Q: The target is a DUF2591 domain-containing protein from Alphaproteobacteria.

Target sequence: MSAPQTVADVLEAAAKLIEPEGAWTQGSLARDENGRMVLPRDADACCWCASGAIMHYGGDAPNDAWSNFSATIGGVIPHWNDHQGRTQAEVVAKLREAAALAREQGL

Starting minibinder: MSEVSKVIREHLDEFEDYIKKNAGKLSDEEIAKKAKEVVNRMVKKIKEVDPNMSEKELKQITMQVYIQFGFIVDDILK

Computed backbone of the complex, before any changes:
Amino acid sequence: MSAPQTVADVLEAAAKLIEPEGAWTQGSLARDENGRMVLPRDADACCWCASGAIMHYGGDAPNDAWSNFSATIGGVIPHWNDHQGRTQAEVVAKLREAAALAREQGL
Amino acid sequence: MSEVSKVIREHLDEFEDYIKKNAGKLSDEEIAKKAKEVVNRMVKKIKEVDPNMSEKELKQITMQVYIQFGFIVDDILK
């Protein structure tokens, strides 16, 4: 299975990655099942923040997708993701919104 | 893959332990210097365990480690 190839594909894949209950986190790019901080592509990773979910994928598109998502939220992704009161549902929805916008732009 | 991930985790742990041990005693400059030292050793070890890793992938790992060091500092010092 190849890595997502476009900005839109990366953003949708990130949304799907963190959509399951317990798959979203704050305060780290990713965590293992014991809550320990790991990098996004670590085989033990089981939850990701928005940045970590985007960076989970290989290839060229994740860097552009990360920048695109920052522009969509109008700010620094970790600060937005870690905001008090932020929910998993909000992050998933925003990633899908950004994916739809990128797709409209041919990204 | 598994070996590279172990190297990365070991260096994340080393940095975290350093920040915990020296909490309250570090300037931003000292933290940045330590982060660079740990990353340089990590890169050297990654090249030993995966000599065929592309420079592009190694740069991506390095960037992610620096980002993660920021989370570690915020977690301990905030």
């Amino acid at each position: 299975m190849s890595a997502p190839q476009t900005v839109a594909d990366v953003l949708e894949a990130a949304a799907k990655l963190i959509e399951p209950e317990g798959a979203w986190t704050q305060g780290s790019l990713a965590r293992d099942e014991n809550g320990r901080m790991v990098l996004p592509r670590d085989a033990d990773a089981c939850c990701w923040c928005a940045s970590g979910a985007i960076m989970h994928y290989g290839g060229d598109a994740p860097n552009d997708a990360w920048s695109n998502f920052s522009a969509t939220i109008g700010g620094v992704i970790p600060h937005w993701n870690d905001h008090q009161g932020r929910t998993q549902a909000e992050v998933v929805a925003k990633l899908r919104e950004a994916a739809a916008l990128a797709r409209e732009q041919g990204l | 893959m598994s070996e590279v991930s172990k190297v990365i985790r070991e260096h994340l742990d080393e940095f975290e332990d350093y920040i915990k041990k020296n909490a309250g005693k570090l300037s931003d400059e000292e933290i940045a210097k330590k982060a660079k030292e740990v990353v340089n050793r990590m890169v050297k070890k990654i090249k030993e365990v995966d000599p065929n890793m592309s420079e592009k992938e190694l740069k991506q790992i390095t960037m992610q480690v620096y980002i993660q060091f920021g989370f570690i500092v915020d977690d301990i010092l905030k």

A: All structures and binding outcomes here are computed predictions, not measurements.

Q: With the starting binder as the baseline, what does R9K+L12D+D13W in helix 1 do?

A: Predicted affinity falls sharply. K9 keeps arginine's salt bridges to target D42 and D44 but loses the one to D32. W13 rests against target R36 and hydrogen-bonds to the M37 backbone, giving up aspartate's charge pairing with R36. D12, like leucine, only grazes target M37 and L39, probably poor company for a charge.

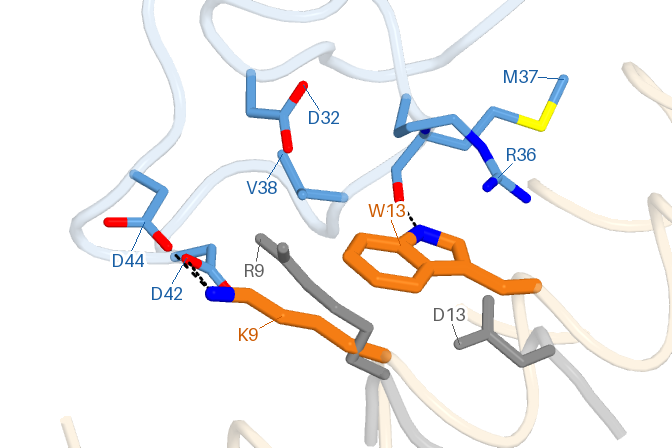
R9K and D13W near target D32, R36, M37, D42 and D44, with old side chains gray, new ones orange and target residues blue. In every panel, a dashed line is a polar contact in that particular model; the text follows the consensus of the predictions, so the two can differ.

Q: What about D13Q+Q68Y+F71Q?

A: A large predicted loss follows, and the binder cannot be placed reliably. In the baseline, D13 pairs with target R36, Q68 hydrogen-bonds to target S28 and the L29 backbone, and F71 covers target G27, S28, L29 and P78. Disturbing all of these may leave too little anchorage.

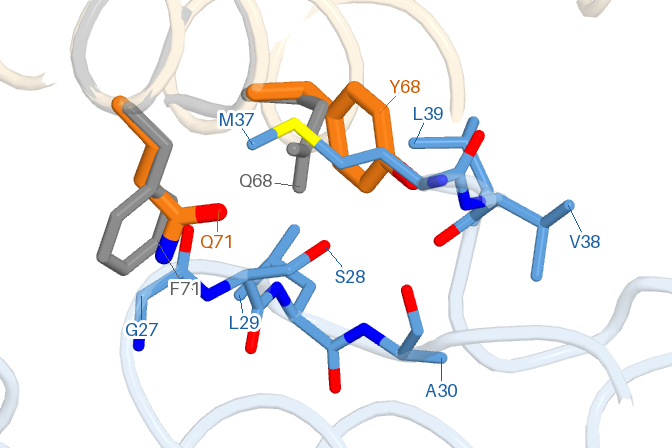
F71Q and Q68Y, overlaid on the earlier pose, near target G27, S28, L29 and L39.

Q: And Q64L+F71M, in helix 3?

A: The modelled interaction gets much stronger, and this becomes the baseline. L64 keeps glutamine's contacts with target L39, P40 and M55 and adds L29, so leucine plausibly suits this nonpolar patch better. Flexible M71 touches the same residues as phenylalanine did. Binder L12 and E16 also settle against target M37. Neither change can be credited alone.

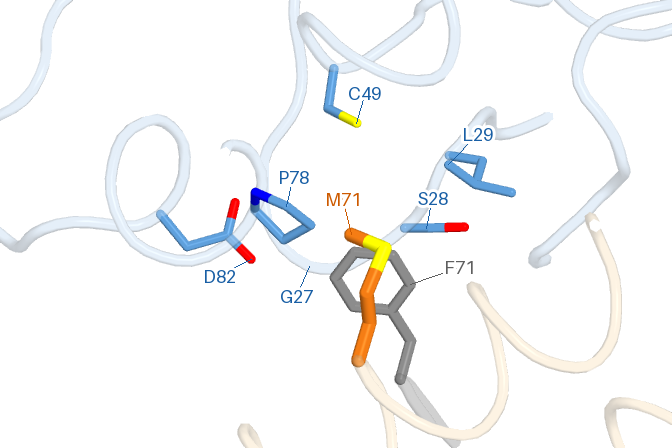
F71M beside target G27, S28, L29 and P78.

Q: How does I8V+L12F+K36R fare?

A: Predicted affinity rises, making this the new baseline. Where L12 met only target M37, F12 spans M37, V38 and L39. V8 still touches target L39, and binder position 36, in helix 2, has no lasting contact either way. The ring's wider nonpolar coverage is the likeliest reason, though it is not isolated.

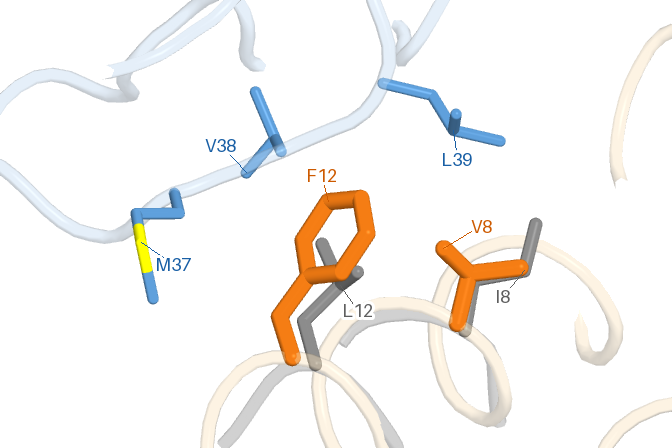
L12F and I8V beside target M37, V38 and L39.

Q: What happens with M63T+M71S?

A: Predicted affinity decreases. Of methionine's target partners G27, S28, L29 and P78, S71 keeps only G27, suggesting that serine is too short. T63 loses a faint contact with target M55 and N63, and binder Q60 loses its hydrogen bond to target N63.

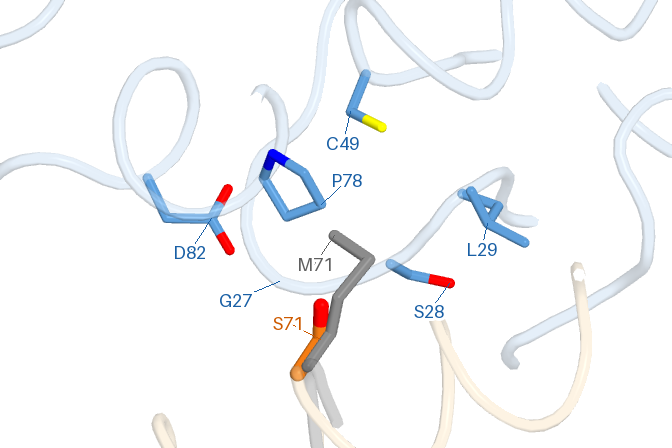
M71S near target G27, S28, L29 and P78.

Q: And F12I+K56R+K78E?

A: The modelled interaction gets weaker. I12 holds target M37 and L39 but misses V38. R56 preserves lysine's salt bridge to target D60, and binder position 78, in a loop, stays out of contact. That points tentatively to the missing ring, although binder Q60 again lets go of target N63.

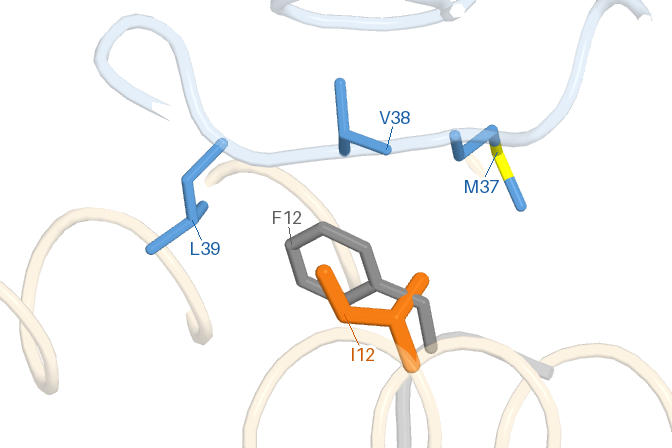
F12I alongside target M37, V38 and L39.

Q: What does V8L+E10R+Q68H do?

A: Predicted affinity falls steeply, with no trustworthy arrangement of the complex. Histidine may be unable to reproduce Q68's hydrogen bonds to target S28 and L29. But V8 touched target L39 and E10 lay near target R36, so added bulk or charge repulsion could also contribute.

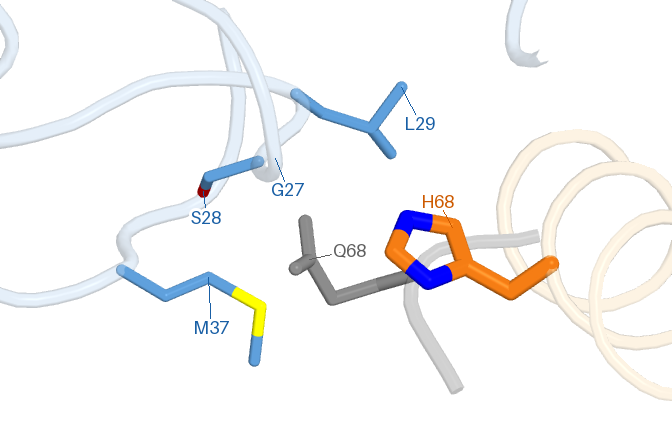
Q68H near target G27, S28, L29 and M37.

Q: How about L64F+Q68N+M71I?

A: The predicted loss is large. F64 trades target L29 for R41, while binder F12 loses target L39. Yet N68 retains glutamine's hydrogen bonds and I71 retains methionine's partners. The contacts do not fully explain so large a drop; the new shapes may simply fit less comfortably.

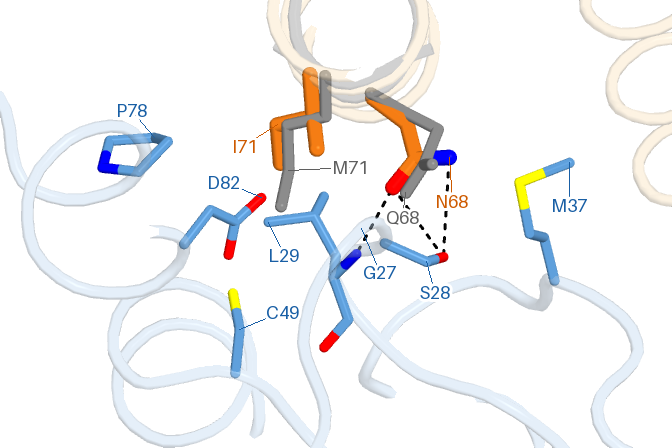
M71I and Q68N beside target G27, S28, L29 and P78.

Q: And K56N+M71T?

A: Predicted affinity falls. Neutral N56 cannot keep the salt bridge to target D60, and T71 reaches target G27 but no longer S28, L29 or P78. As with serine, a small polar side chain seems to leave that surface uncovered.

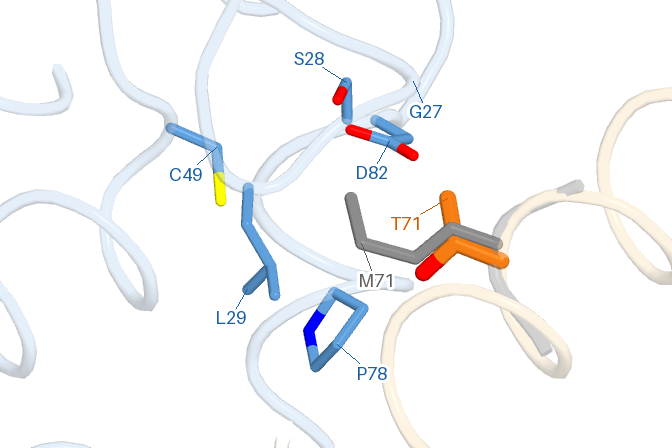
M71T near target G27, S28, L29 and P78.

Q: What comes of E16N+Q60M+M71K?

A: The modelled interaction gets much weaker, and the binder's placement is too uncertain to read new contacts. E16 had leaned on target M37, and methionine cannot replace Q60's hydrogen bond to target N63. K71 would bring a charge near nonpolar target L29 and P78, which may be costly.

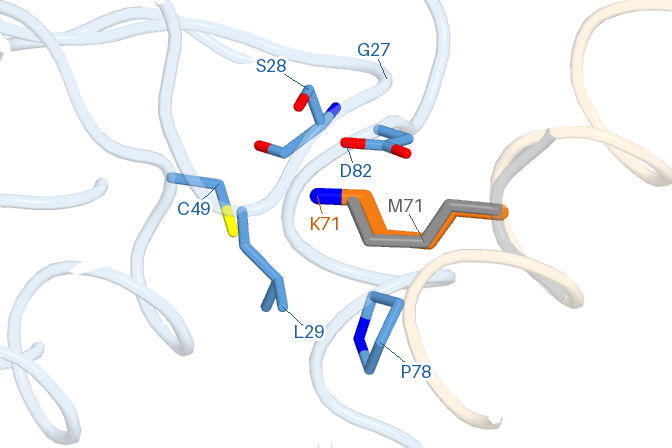
M71K, overlaid on the earlier pose, near target G27, S28, L29 and P78.

Q: What about F12L+Q68R?

A: Predicted affinity decreases greatly. R68 forms a salt bridge with target D82 but abandons the hydrogen bonds to S28 and L29, while L12 loses the ring's hold on target M37, V38 and L39. The binder shifts, and its R9 and D13 lose their salt bridges. The new charge pair apparently cannot compensate.

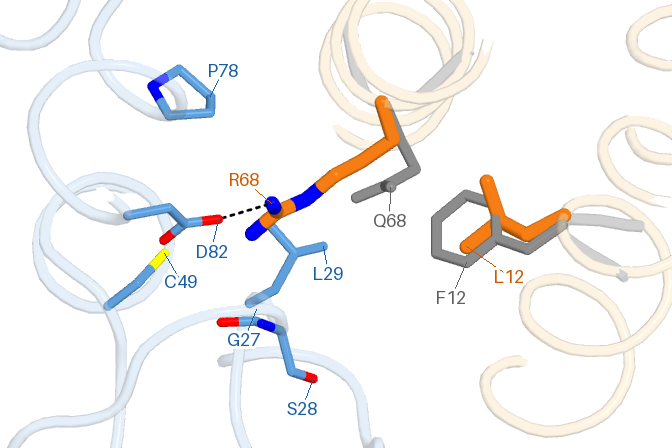
Q68R and F12L, with the old binder overlaid on the new pose, and target S28, L29 and D82.

Q: How does D13K+M71Y fare?

A: Predicted affinity is essentially unchanged, so the baseline stays. Y71 keeps methionine's partners and extends to target C49 and D82. K13 forfeits the salt bridge to target R36, and binder Q60 and D74 lose hydrogen bonds to target N63 and H79. Gains and losses may cancel.

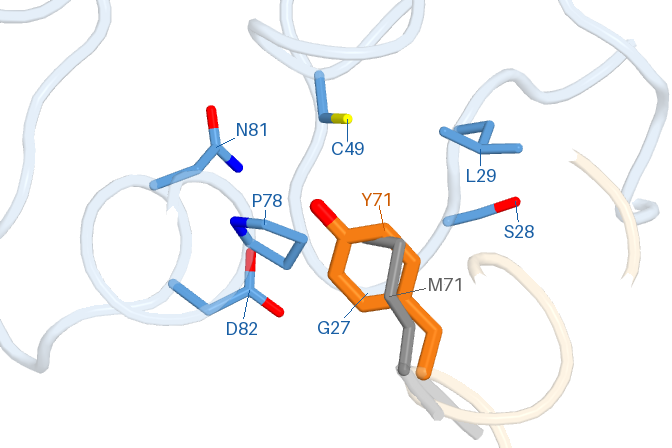
M71Y among target G27, S28, L29, C49, P78 and D82.

Q: And E10M+F12R+E16V?

A: This design shows a large predicted loss. R12 touches target M37 and hydrogen-bonds to its backbone, but leaves V38 and L39, which presumably prefer a nonpolar partner. V16 loses target M37, and M10 loses a marginal contact with target R36. The salt bridges from binder R9 and D13 disappear too.

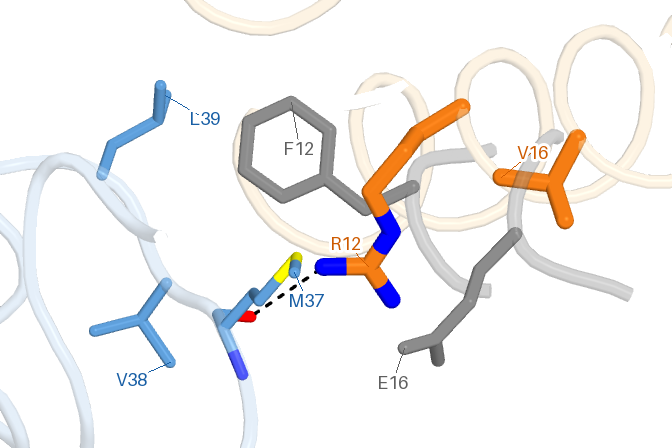
F12R and E16V near target M37, V38 and L39.

Q: What does F12V+M71Y+D74L do?

A: The modelled interaction gets far weaker. Small V12 merely brushes target L39, and L74 cannot make aspartate's hydrogen bond to target H79. Y71 reaches target D82 but here misses L29 and P78, so its fit seems to depend on the rest of the interface.

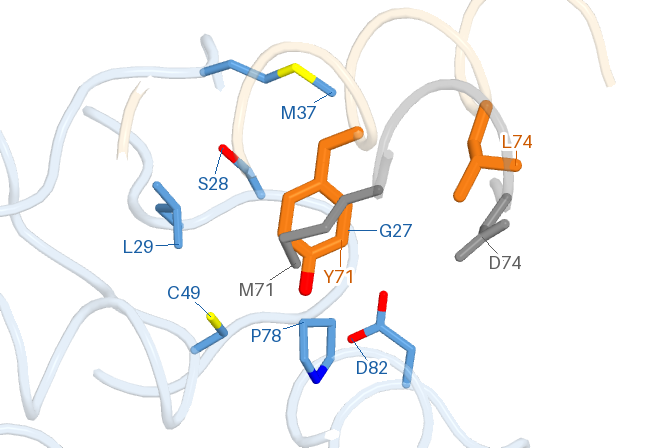
M71Y and D74L near target G27, S28, L29, P78 and D82.

Q: And F12V+D74L?

A: Predicted affinity again falls sharply, so the drop does not require tyrosine. V12 keeps only target M37, and L74 touches target H79 without hydrogen bonding. Binder R9 swaps target D42 and D44 for D32. Either change, or both, could be responsible.

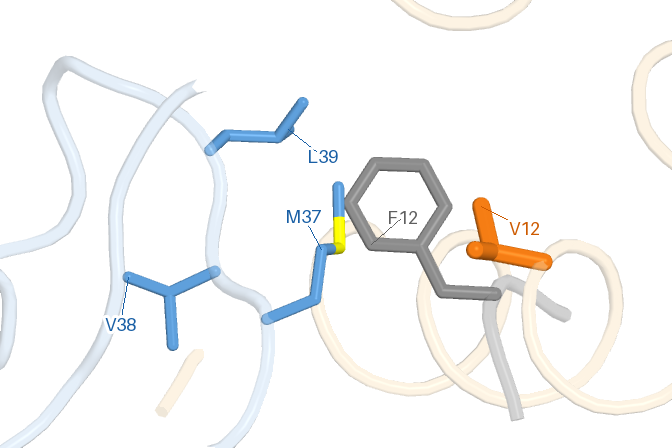
F12V beside target M37, V38 and L39.

Q: What happens with Q60T+I67W?

A: There is a predicted loss. W67 keeps isoleucine's contact with target W66 and adds S51 and M55, while the shorter T60 loses the hydrogen bond to target N63. The extra contact may not repay that bond, or tryptophan may itself be too bulky.

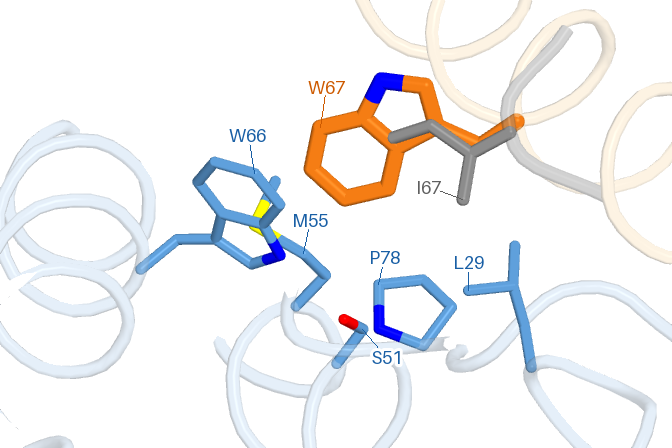
I67W near target S51, M55 and W66.

Q: How about V8S+Q68H+M71R?

A: Predicted affinity decreases steeply. S8 still meets target L39, but H68 touches target S28 and L29 without glutamine's hydrogen bonds. R71 pairs with target D82 while leaving S28, L29 and P78. The binder shifts, separating its L64 from target L39 and its I67 from target W66. Again, reaching D82 seems a poor trade.

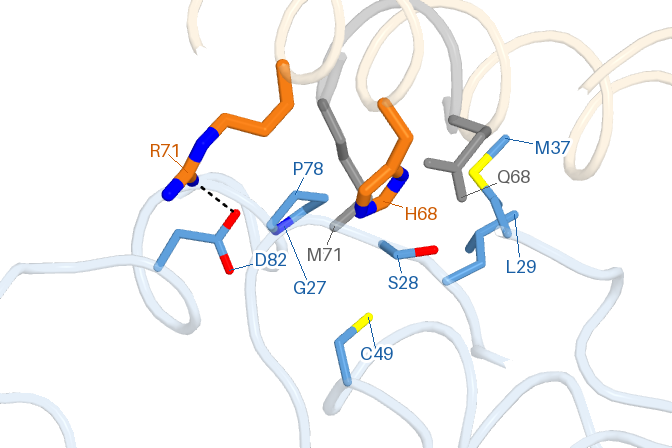
M71R and Q68H near target G27, S28, L29, P78 and D82.

Q: Which design is best overall?

A: The one carrying Q64L+F71M and I8V+L12F+K36R, with a confidently modelled interface and a large predicted gain over the start.

Final sequence: MSEVSKVVREHFDEFEDYIKKNAGKLSDEEIAKKAREVVNRMVKKIKEVDPNMSEKELKQITMLVYIQFGMIVDDILK

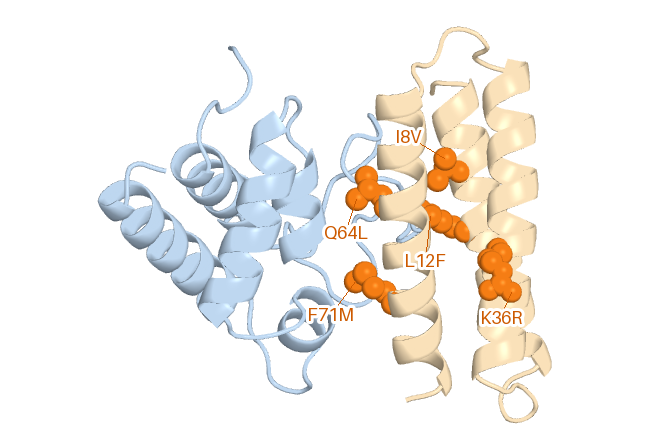
The final complex, with the target pale blue, the binder pale orange and side chains that differ from the start as orange spheres.

Q: What does this target want from a binder?

A: The predictions favor nonpolar coverage: phenylalanine at binder position 12 across target M37, V38 and L39, leucine at 64 against target L29, L39, P40 and M55, and methionine at 71 over target G27, S28, L29 and P78. Tyrosine may be tolerated at 71.

Around that core, they favor hydrogen bonds from binder Q68 to target S28 and the L29 backbone, Q60 to target N63, and D74 to target H79. Complementary charges complete the interface: binder R9 with target D42 and D44, D13 with target R36, and K56 with target D60.

They disfavor smaller or charged residues at 12, small polar or positive ones at 71, and replacing Q68. Because the changes come in groups, each of these preferences remains an inference.